Researcher: An arginine stands out from a helix of our target, a DUF4142 domain-containing protein from Deinococcus, and meets a valine, a phenylalanine and an aspartate of a 78-residue minibinder.

The target sequence is MTAALLSLTLGAGSALAVASAPRTPLEPGLVTPGLPQAGPRTLPPTGGQMAAPSGLLADVTPTTKLLASVSGLRDLIRAGTLKPDAAARAALGALVLKLRAAQTLGPQVSAQAQSELLAALTPAQEQALRAYLRTREARVQALLARTRIATPDGPVSPARQTLNLLTPGGAAVVSALVREPGLNPYRADSVNQEVLRSLLALLER

The starting binder is SRLLDDMIETLEELAEKYKDNKKYSNPINFIIGLLNKVKRAGEFTEKDGENFYELIKDILAGYSEELKEEFIRMVKQR

Modelled complex:
Amino acid sequence: MTAALLSLTLGAGSALAVASAPRTPLEPGLVTPGLPQAGPRTLPPTGGQMAAPSGLLADVTPTTKLLASVSGLRDLIRAGTLKPDAAARAALGALVLKLRAAQTLGPQVSAQAQSELLAALTPAQEQALRAYLRTREARVQALLARTRIATPDGPVSPARQTLNLLTPGGAAVVSALVREPGLNPYRADSVNQEVLRSLLALLER
Amino acid sequence: SRLLDDMIETLEELAEKYKDNKKYSNPINFIIGLLNKVKRAGEFTEKDGENFYELIKDILAGYSEELKEEFIRMVKQR
């Protein structure tokens, strides 16, 4: 039940622009100033609750990135901006069927699937997908920056707000992945089920 | 700006239209909340408006292509 999802709104897309997972120095699109991390479990931020598990956003980032990439790929194919050839369509179709059938979708499997997705594309197509996702992330960051002028503090961290807006299925999906990092949204979430269904339909045309 | 007001008014109409479908109304109301915060900040540029318009189209399309098209049509009619 989504009652534990305190955000009243679901966003779409994937965000790696903000990170709060302190296991390693963060990716360039992820910002967690003030979280000193030296490989192991992060020190608790103090107060009554550790960020449990402290690598929560980092542990689910490969999966949210995959979800956004698959959705972005679907968007570009649907718009006619990206036209995979027959071999690419076959490879991507096989990937879609594998994702739909997978019992779990942990971070290592998600990262591998991301690599397979990009490998099926030409370098120009990969660049187009990365630019599309980067543009969407920049727009999310611009929106959130404007909201912070009016309301500097909110109940949801900037990293979490970014993921909620970038991840297909929004806050409900992000929260579910945080609770269960191996959850497969392509089986558990209707928005992501539809992304795969529509992408497969486009690939089979 | 006029685009910001057009988007907020359009989203409010869509949230009311889909009020019994929380899959749609929840994300729409979240976006309305964000845009109202932007409006209160008072530093909304024309570029911000165009950026947010494109972002909202992408977000709505993630839920339903028809929802995206309704949004586009309704904003244009204002």
């Amino acid at each position: 039940m989504t009652a534990a999802l305190l955000s009243l709104t679901l966003g779409a897309g994937s965000a790696l622009a903000v990170a709060s997972a302190p296991r390693t120095p963060l990716e360039p699109g992820l910002v967690t100033p003030g979280l000193p991390q030296a490989g192991p479990r992060t020190l608790p931020p103090t107060g009554g609750q550790m960020a449990a598990p402290s690598g929560l956003l980092a542990d689910v980032t490969p999966t949210t990135k995959l979800l956004a990439s698959v959705s972005g790929l679907r968007d570009l194919i649907r718009a006619g901006t990206l036209k995979p050839d027959a071999a690419a369509r076959a490879a991507l179709g096989a990937l879609v069927l594998k994702l739909r059938a997978a019992q779990t979708l942990g971070p290592q499997v998600s990262a591998q699937a991301q690599s397979e997705l990009l490998a099926a594309l030409t370098p120009a197509q990969e660049q187009a997908l990365r630019a599309y996702l980067r543009t969407r992330e920049a727009r999310v960051q611009a929106l959130l920056a404007r909201t912070r002028i009016a309301t500097p503090d909110g109940p949801v961290s900037p990293a979490r707000q970014t993921l909620n807006l970038l991840t297909p299925g929004g806050a409900a999906v992000v929260s579910a992945l945080v609770r269960e990092p191996g959850l497969n949204p392509y089986r558990a979430d209707s928005v992501n089920q539809e992304v795969l269904r529509s992408l497969l339909a486009l690939l089979e045309r | 700006s006029r685009l910001l007001d057009d988007m907020i008014e359009t989203l409010e109409e869509l949230a009311e239209k889909y009020k019994d479908n929380k899959k749609y109304s929840n994300p729409i109301n979240f976006i309305i909340g964000l845009l109202n915060k932007v409006k209160r900040a008072g530093e909304f540029t024309e570029k911000d408006g165009e950026n947010f318009y494109e972002l909202i189209k992408d977000i709505l399309a993630g839920y339903s292509e028809e929802l995206k098209e309704e949004f586009i049509r309704m904003v244009k009619q204002r």

Modeller: Every structure and binding change we discuss comes from a computational prediction, with nothing measured in the lab. The binder engages mainly through helices 2 and 3. Each mutant is compared with the working design, the best sequence up to that point.

Researcher: Is p.Lys37His, in binder helix 2, bad news for binding?

Modeller: Yes, it is predicted to be very bad news, so Lys37 stays. The lysine rests against target Thr147, which a shorter, stiffer histidine may struggle to do. The mutant cannot be placed reliably on the target, so that explanation is tentative.

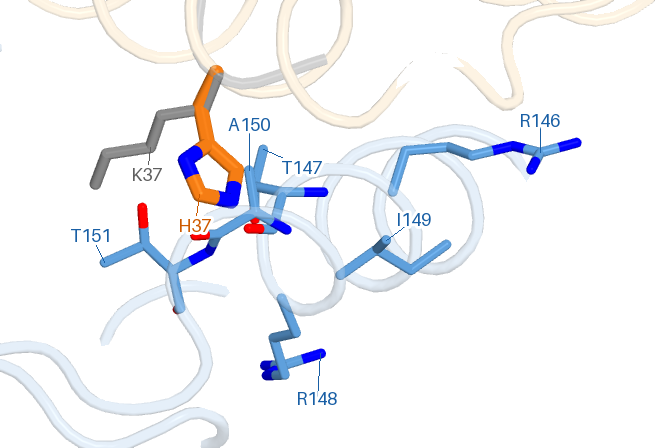
p.Lys37His overlaid on the earlier pose near target Thr147, with the old side chain gray, the new one orange and target residues blue. Each close-up shows one of several predicted models, with close polar atoms joined by dashes; some don't hold up in repeat predictions, and the text doesn't count them.

Researcher: After p.Asn51Asp, in helix 3, does binding go down?

Modeller: No, predicted binding goes up, and the replacement enters the working design. Asn51 already lies against target Arg139. Aspartate, almost identical in shape, keeps that contact and adds a salt bridge, which probably explains the gain.

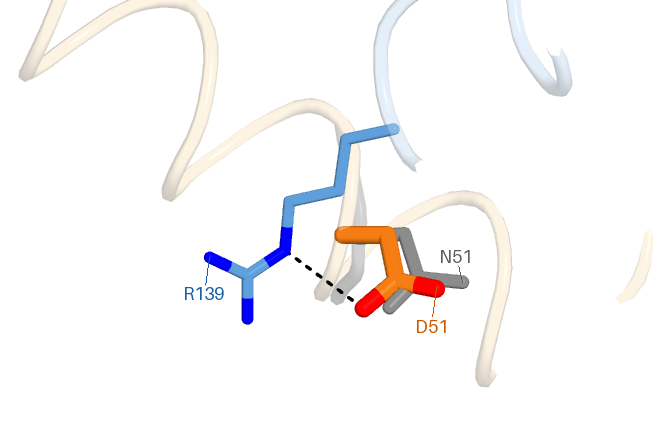
p.Asn51Asp beside target Arg139.

Researcher: How does p.Glu54Gln, a turn further along, compare in affinity?

Modeller: It closely matches the working design in the prediction, and Glu54 stays. The binder shifts, but either side chain leans on target Arg139. This charge seems dispensable, perhaps because binder Asp51 already pairs with that arginine.

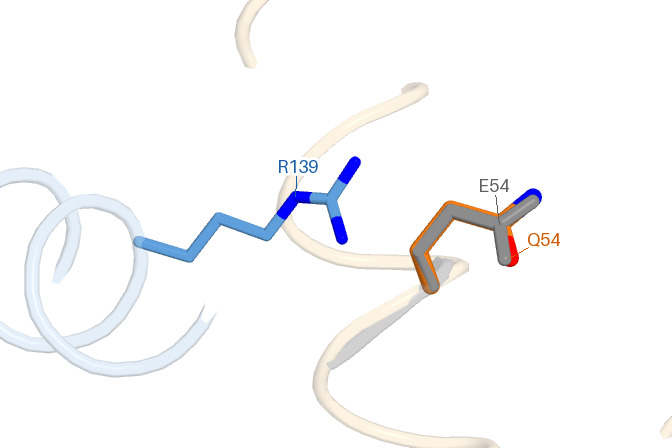
p.Glu54Gln beside target Arg139, with the old binder overlaid on the new pose.

Researcher: Is the helix 2 mutant p.Leu34His a stronger binder?

Modeller: No, it is modelled as weaker and is dropped. Leu34 nestles among target Leu143, Leu144, Thr147 and Leu165, whereas histidine holds on to Leu143 alone. A flat, polar ring appears to fit this largely hydrophobic patch less well than a branched hydrocarbon.

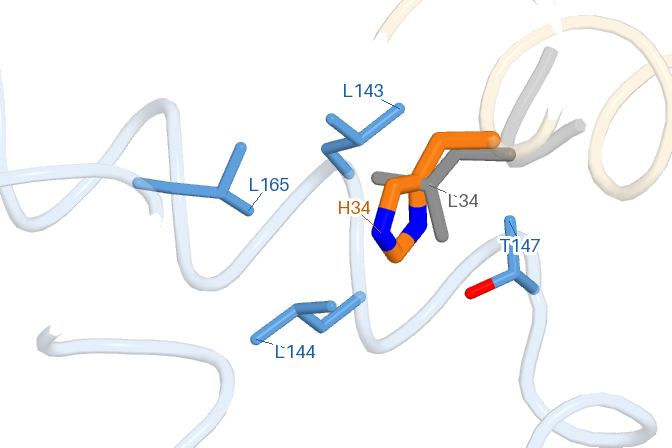
p.Leu34His with target Leu143, Leu144, Thr147 and Leu165.

Researcher: Does p.Phe52Asp, in helix 3, make the association less stable?

Modeller: No, the computed association becomes far more stable, and Asp52 is carried forward. Phenylalanine lies across target Ala142, Leu143 and Arg146, and aspartate trades that packing for a salt bridge to Arg146. Binder Asp48 also settles against Arg146, and binder Val38 against target Thr147, although binder Glu43 loses its backbone hydrogen bond to the arginine. I infer that complementing the positive charge is worth more here than covering the surface with a ring.

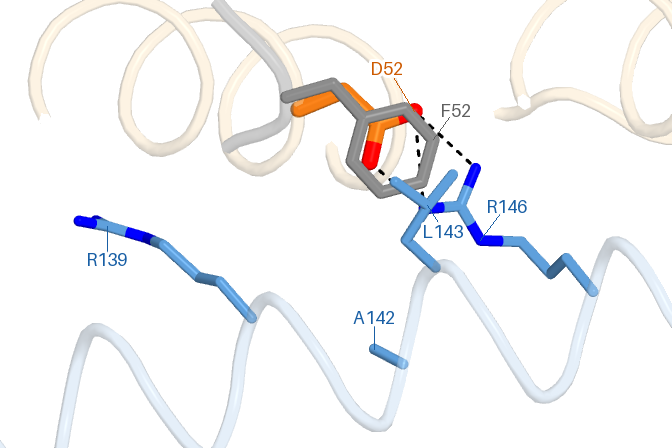
p.Phe52Asp with target Arg139, Ala142, Leu143 and Arg146.

Researcher: Is p.Leu55Phe, on the same helix, bad news?

Modeller: Yes, predicted binding is much weaker, so Leu55 stays. Leucine sits against target Arg139 and Val140. Phenylalanine keeps both and also reaches target Leu143 and Leu165, while binder Ala41 parts from target Ala150. The contacts alone don't explain so large a fall, though the ring may be too bulky to seat comfortably.

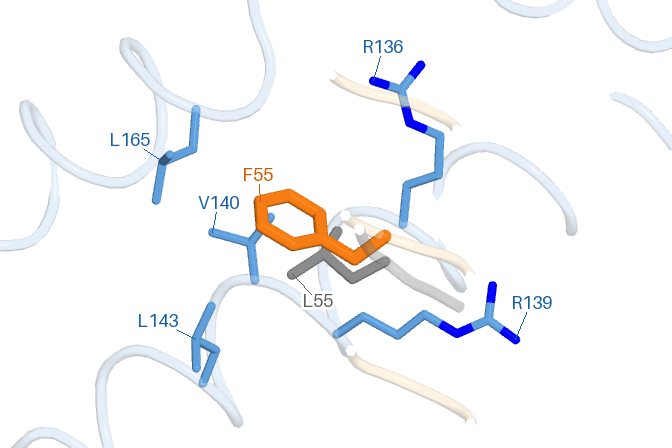
p.Leu55Phe with target Arg139, Val140, Leu143 and Leu165.

Researcher: And after p.Leu55Gln, does binding go down?

Modeller: Yes, it drops steeply in the prediction, and leucine again stays. Glutamine still meets target Arg139 and Val140, but the binder moves. Its Asp58 gains packing with target Arg136, while its Leu34, Val38 and Tyr63 lose target Leu165, Thr147 and Val191, respectively. Taken with the phenylalanine result, this suggests that the position needs both a nonpolar side chain and roughly leucine's shape.

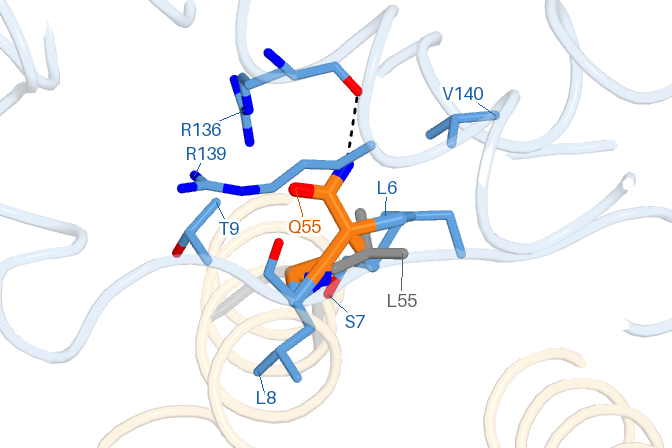
p.Leu55Gln near target Arg136, Arg139 and Val140, with the old binder overlaid on the new pose.

Researcher: How does p.Lys23Gln, in helix 2, compare with the working design?

Modeller: Its expected affinity is about the same, and it isn't kept. Glutamine preserves the lysine's contact with target Val191 and adds a hydrogen bond to target Ser190, while binder Ala41 loses target Ala150. A new hydrogen bond may yield little when it merely replaces one to water.

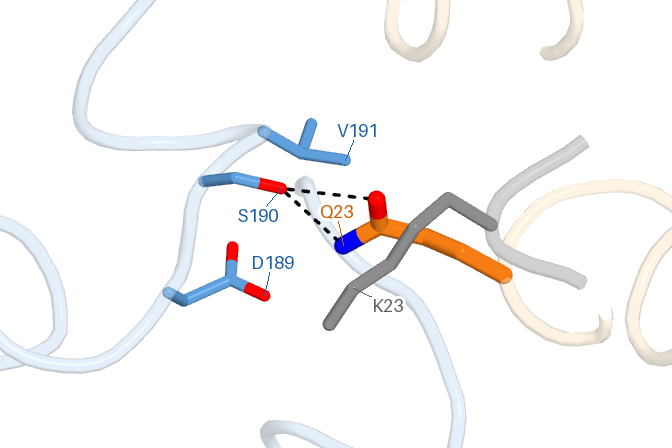
p.Lys23Gln with target Asp189, Ser190 and Val191.

Researcher: Is p.Phe44Tyr, in the loop between helices 2 and 3, a stronger binder?

Modeller: No, it is predicted to bind about as well, and Phe44 remains. Either ring only grazes target Arg146, so the extra hydroxyl apparently has little to work with.

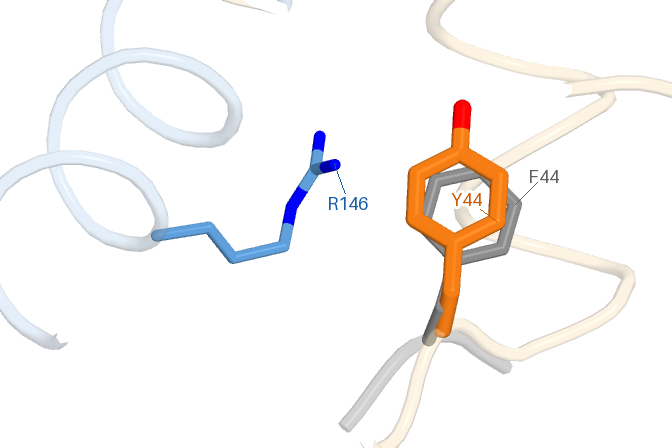
p.Phe44Tyr near target Arg146.

Researcher: Does p.Ala61Ser, late in helix 3, destabilize the association?

Modeller: No, modelled stability is about the same, and Ala61 stays. Alanine makes a backbone hydrogen bond to target Arg78, whereas serine just brushes target Arg74, Asp75 and Arg78. That bond seems to contribute little.

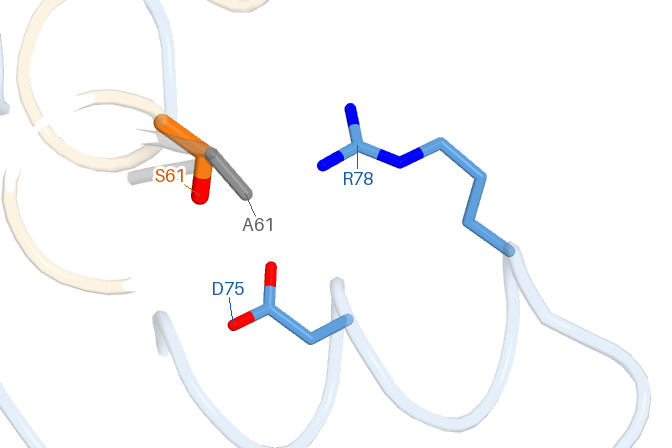
p.Ala61Ser near target Asp75 and Arg78.

Researcher: Is p.Ala41Trp, at the end of helix 2, bad news?

Modeller: Neither good nor bad in the prediction, so it is set aside. Alanine touches target Ile149 and Ala150. Tryptophan lies against target Arg148 instead, and binder Phe30 picks up target Gln161. There appears to be room for a large ring, but no net reward for it.

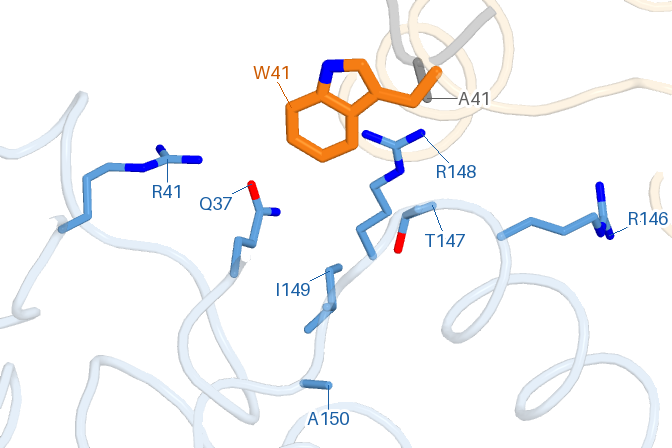
p.Ala41Trp with target Arg148, Ile149 and Ala150.

Researcher: Does binding go down after p.Asp51Ile, in helix 3?

Modeller: Yes, computed binding falls, and Asp51 is retained. Isoleucine gives up the packing and salt bridge with target Arg139 and rests on target Leu143 and Arg146. The binder shifts: its Asp52 switches from Arg146 to Arg139, its Glu54 leaves Arg139, and its Val38 leaves target Thr147. Binder Leu55 gains target Leu143, and binder Gly62 forms a backbone hydrogen bond with target Gly169, apparently without making up the loss. Having aspartate at both 51 and 52 probably lets each serve its own arginine.

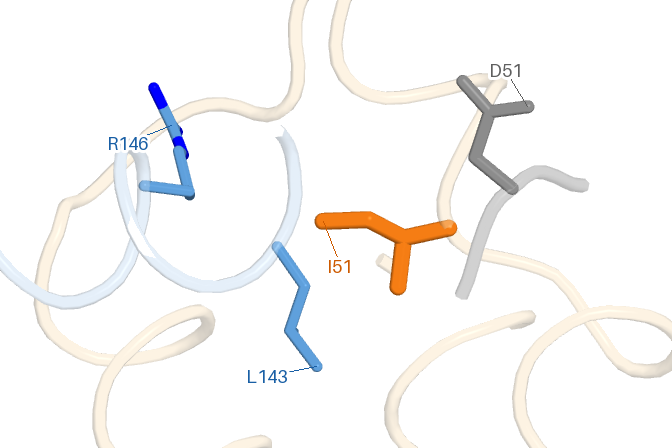
p.Asp51Ile near target Leu143 and Arg146, with the old binder overlaid on the new pose.

Researcher: How does p.Gly62Asp, near the end of helix 3, compare in affinity?

Modeller: It is predicted to outperform the working design, and takes its place. Glycine scarcely reaches the target. Aspartate forms a salt bridge with target Arg136, a hydrogen bond to Ser71 and a contact with Pro168. Binder Leu55 and Asp58 also gain packing with target Leu143 and Arg136, respectively, and binder Ala61 makes a backbone hydrogen bond to target Arg74. Together these seem to outweigh any repulsion from nearby target Asp75.

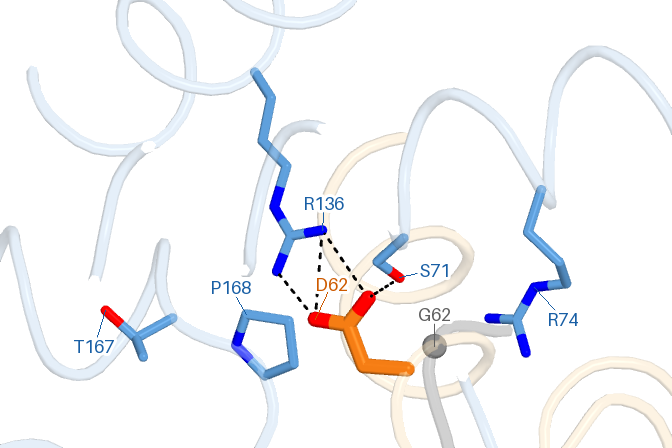
p.Gly62Asp with target Ser71, Arg74, Arg136 and Pro168.

Researcher: Is p.Lys37Arg, back in helix 2, a stronger binder?

Modeller: No, it is expected to bind about as well, so Lys37 remains. Arginine keeps the contact with target Thr147 and adds a hydrogen bond to its backbone. Given the histidine result, a long, flexible, positive side chain may be what matters here.

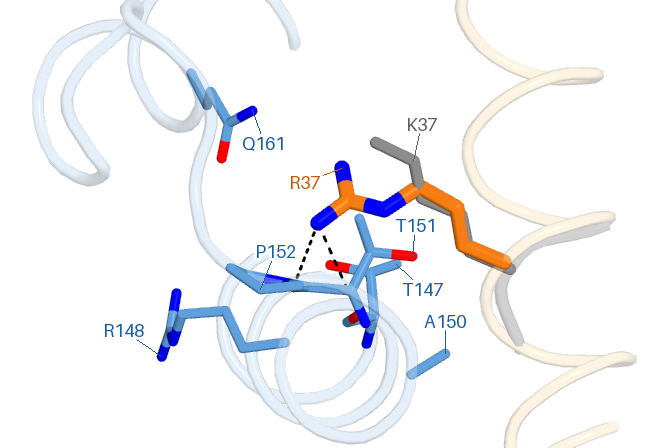
p.Lys37Arg with target Thr147, Arg148 and Ala150.

Researcher: Does p.Ala41Ile make the association less stable?

Modeller: No, computed stability holds level, and alanine stays. Isoleucine extends the contact from target Ile149 to Ala150, but binder Val38 loses target Thr147 and binder Leu55 loses target Leu143. The gain and losses may cancel.

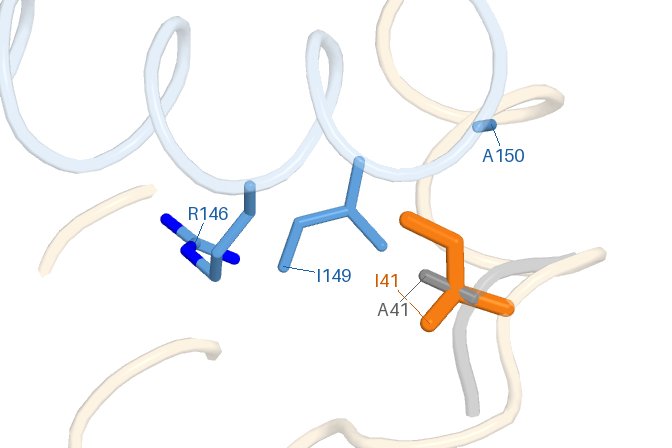
p.Ala41Ile with target Arg146, Ile149 and Ala150.

Researcher: Is p.Phe30Tyr, in helix 2, bad news for binding?

Modeller: No, the predicted effect is neutral, and Phe30 is kept. Both rings rest on target Leu165, suggesting that the ring supplies the contact and the hydroxyl is simply tolerated.

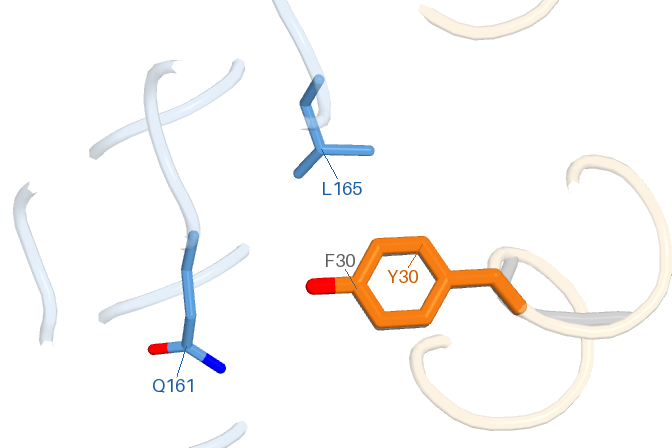
p.Phe30Tyr beside target Gln161 and Leu165.

Researcher: After p.Ala41Arg, does binding go down?

Modeller: No, modelled binding stays level, and the replacement isn't adopted. Alanine's packing with target Ile149 gives way to glancing contacts along target Ala145, Arg146, Arg148 and Ile149, and binder Val38 loses target Thr147. With alanine, tryptophan, isoleucine and arginine all faring alike, this position looks permissive.

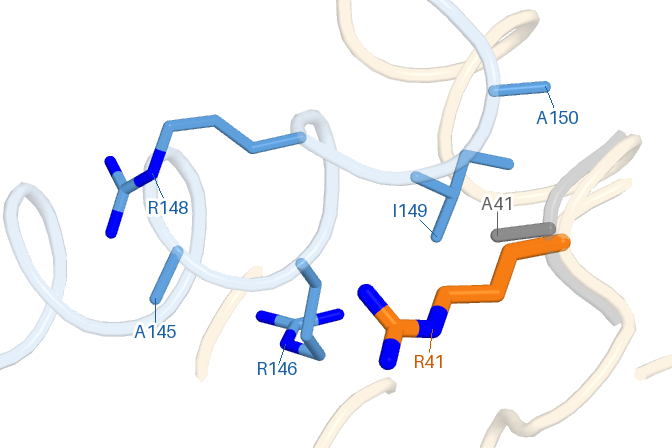
p.Ala41Arg near target Ala145, Arg146, Arg148 and Ile149.

Researcher: Which design ranks best overall?

Modeller: The one carrying p.Asn51Asp/p.Phe52Asp/p.Gly62Asp. It is predicted to bind far better than the start, with a confidently modelled interface.

Its sequence is SRLLDDMIETLEELAEKYKDNKKYSNPINFIIGLLNKVKRAGEFTEKDGEDDYELIKDILADYSEELKEEFIRMVKQR

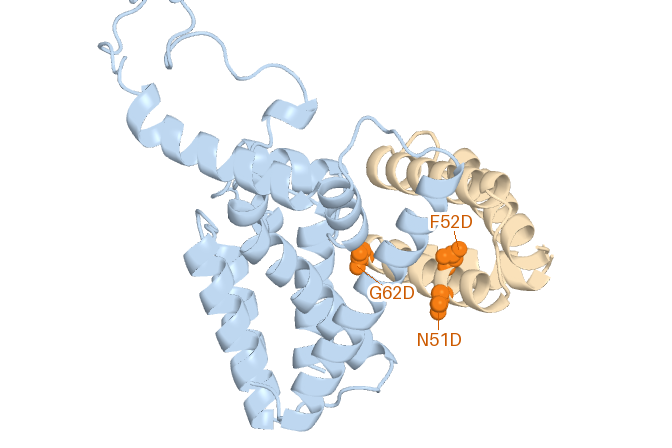
The final complex, with the target pale blue, the binder pale orange and the side chains of p.Asn51Asp/p.Phe52Asp/p.Gly62Asp as orange spheres.

Researcher: What does this target want from a binder?

Modeller: The predictions favor acidic side chains along binder helix 3, each facing a target arginine: Asp51 with Arg139, Asp52 with Arg146 and Asp62 with Arg136. Binder Asp48 and Glu65 also form salt bridges, to target Arg146 and Arg78, though no mutant tests them.

They also favor leucine at binder positions 34 and 55, against the hydrophobic surface around target Val140, Leu143, Leu144 and Leu165, and lysine or arginine at 37, against target Thr147. They argue against histidine at 34 or 37, isoleucine at 51, and phenylalanine or glutamine at 55. The replacements at binder positions 23, 30, 41, 44, 54 and 61 make little predicted difference, so an extra contact alone is a poor reason to expect tighter binding.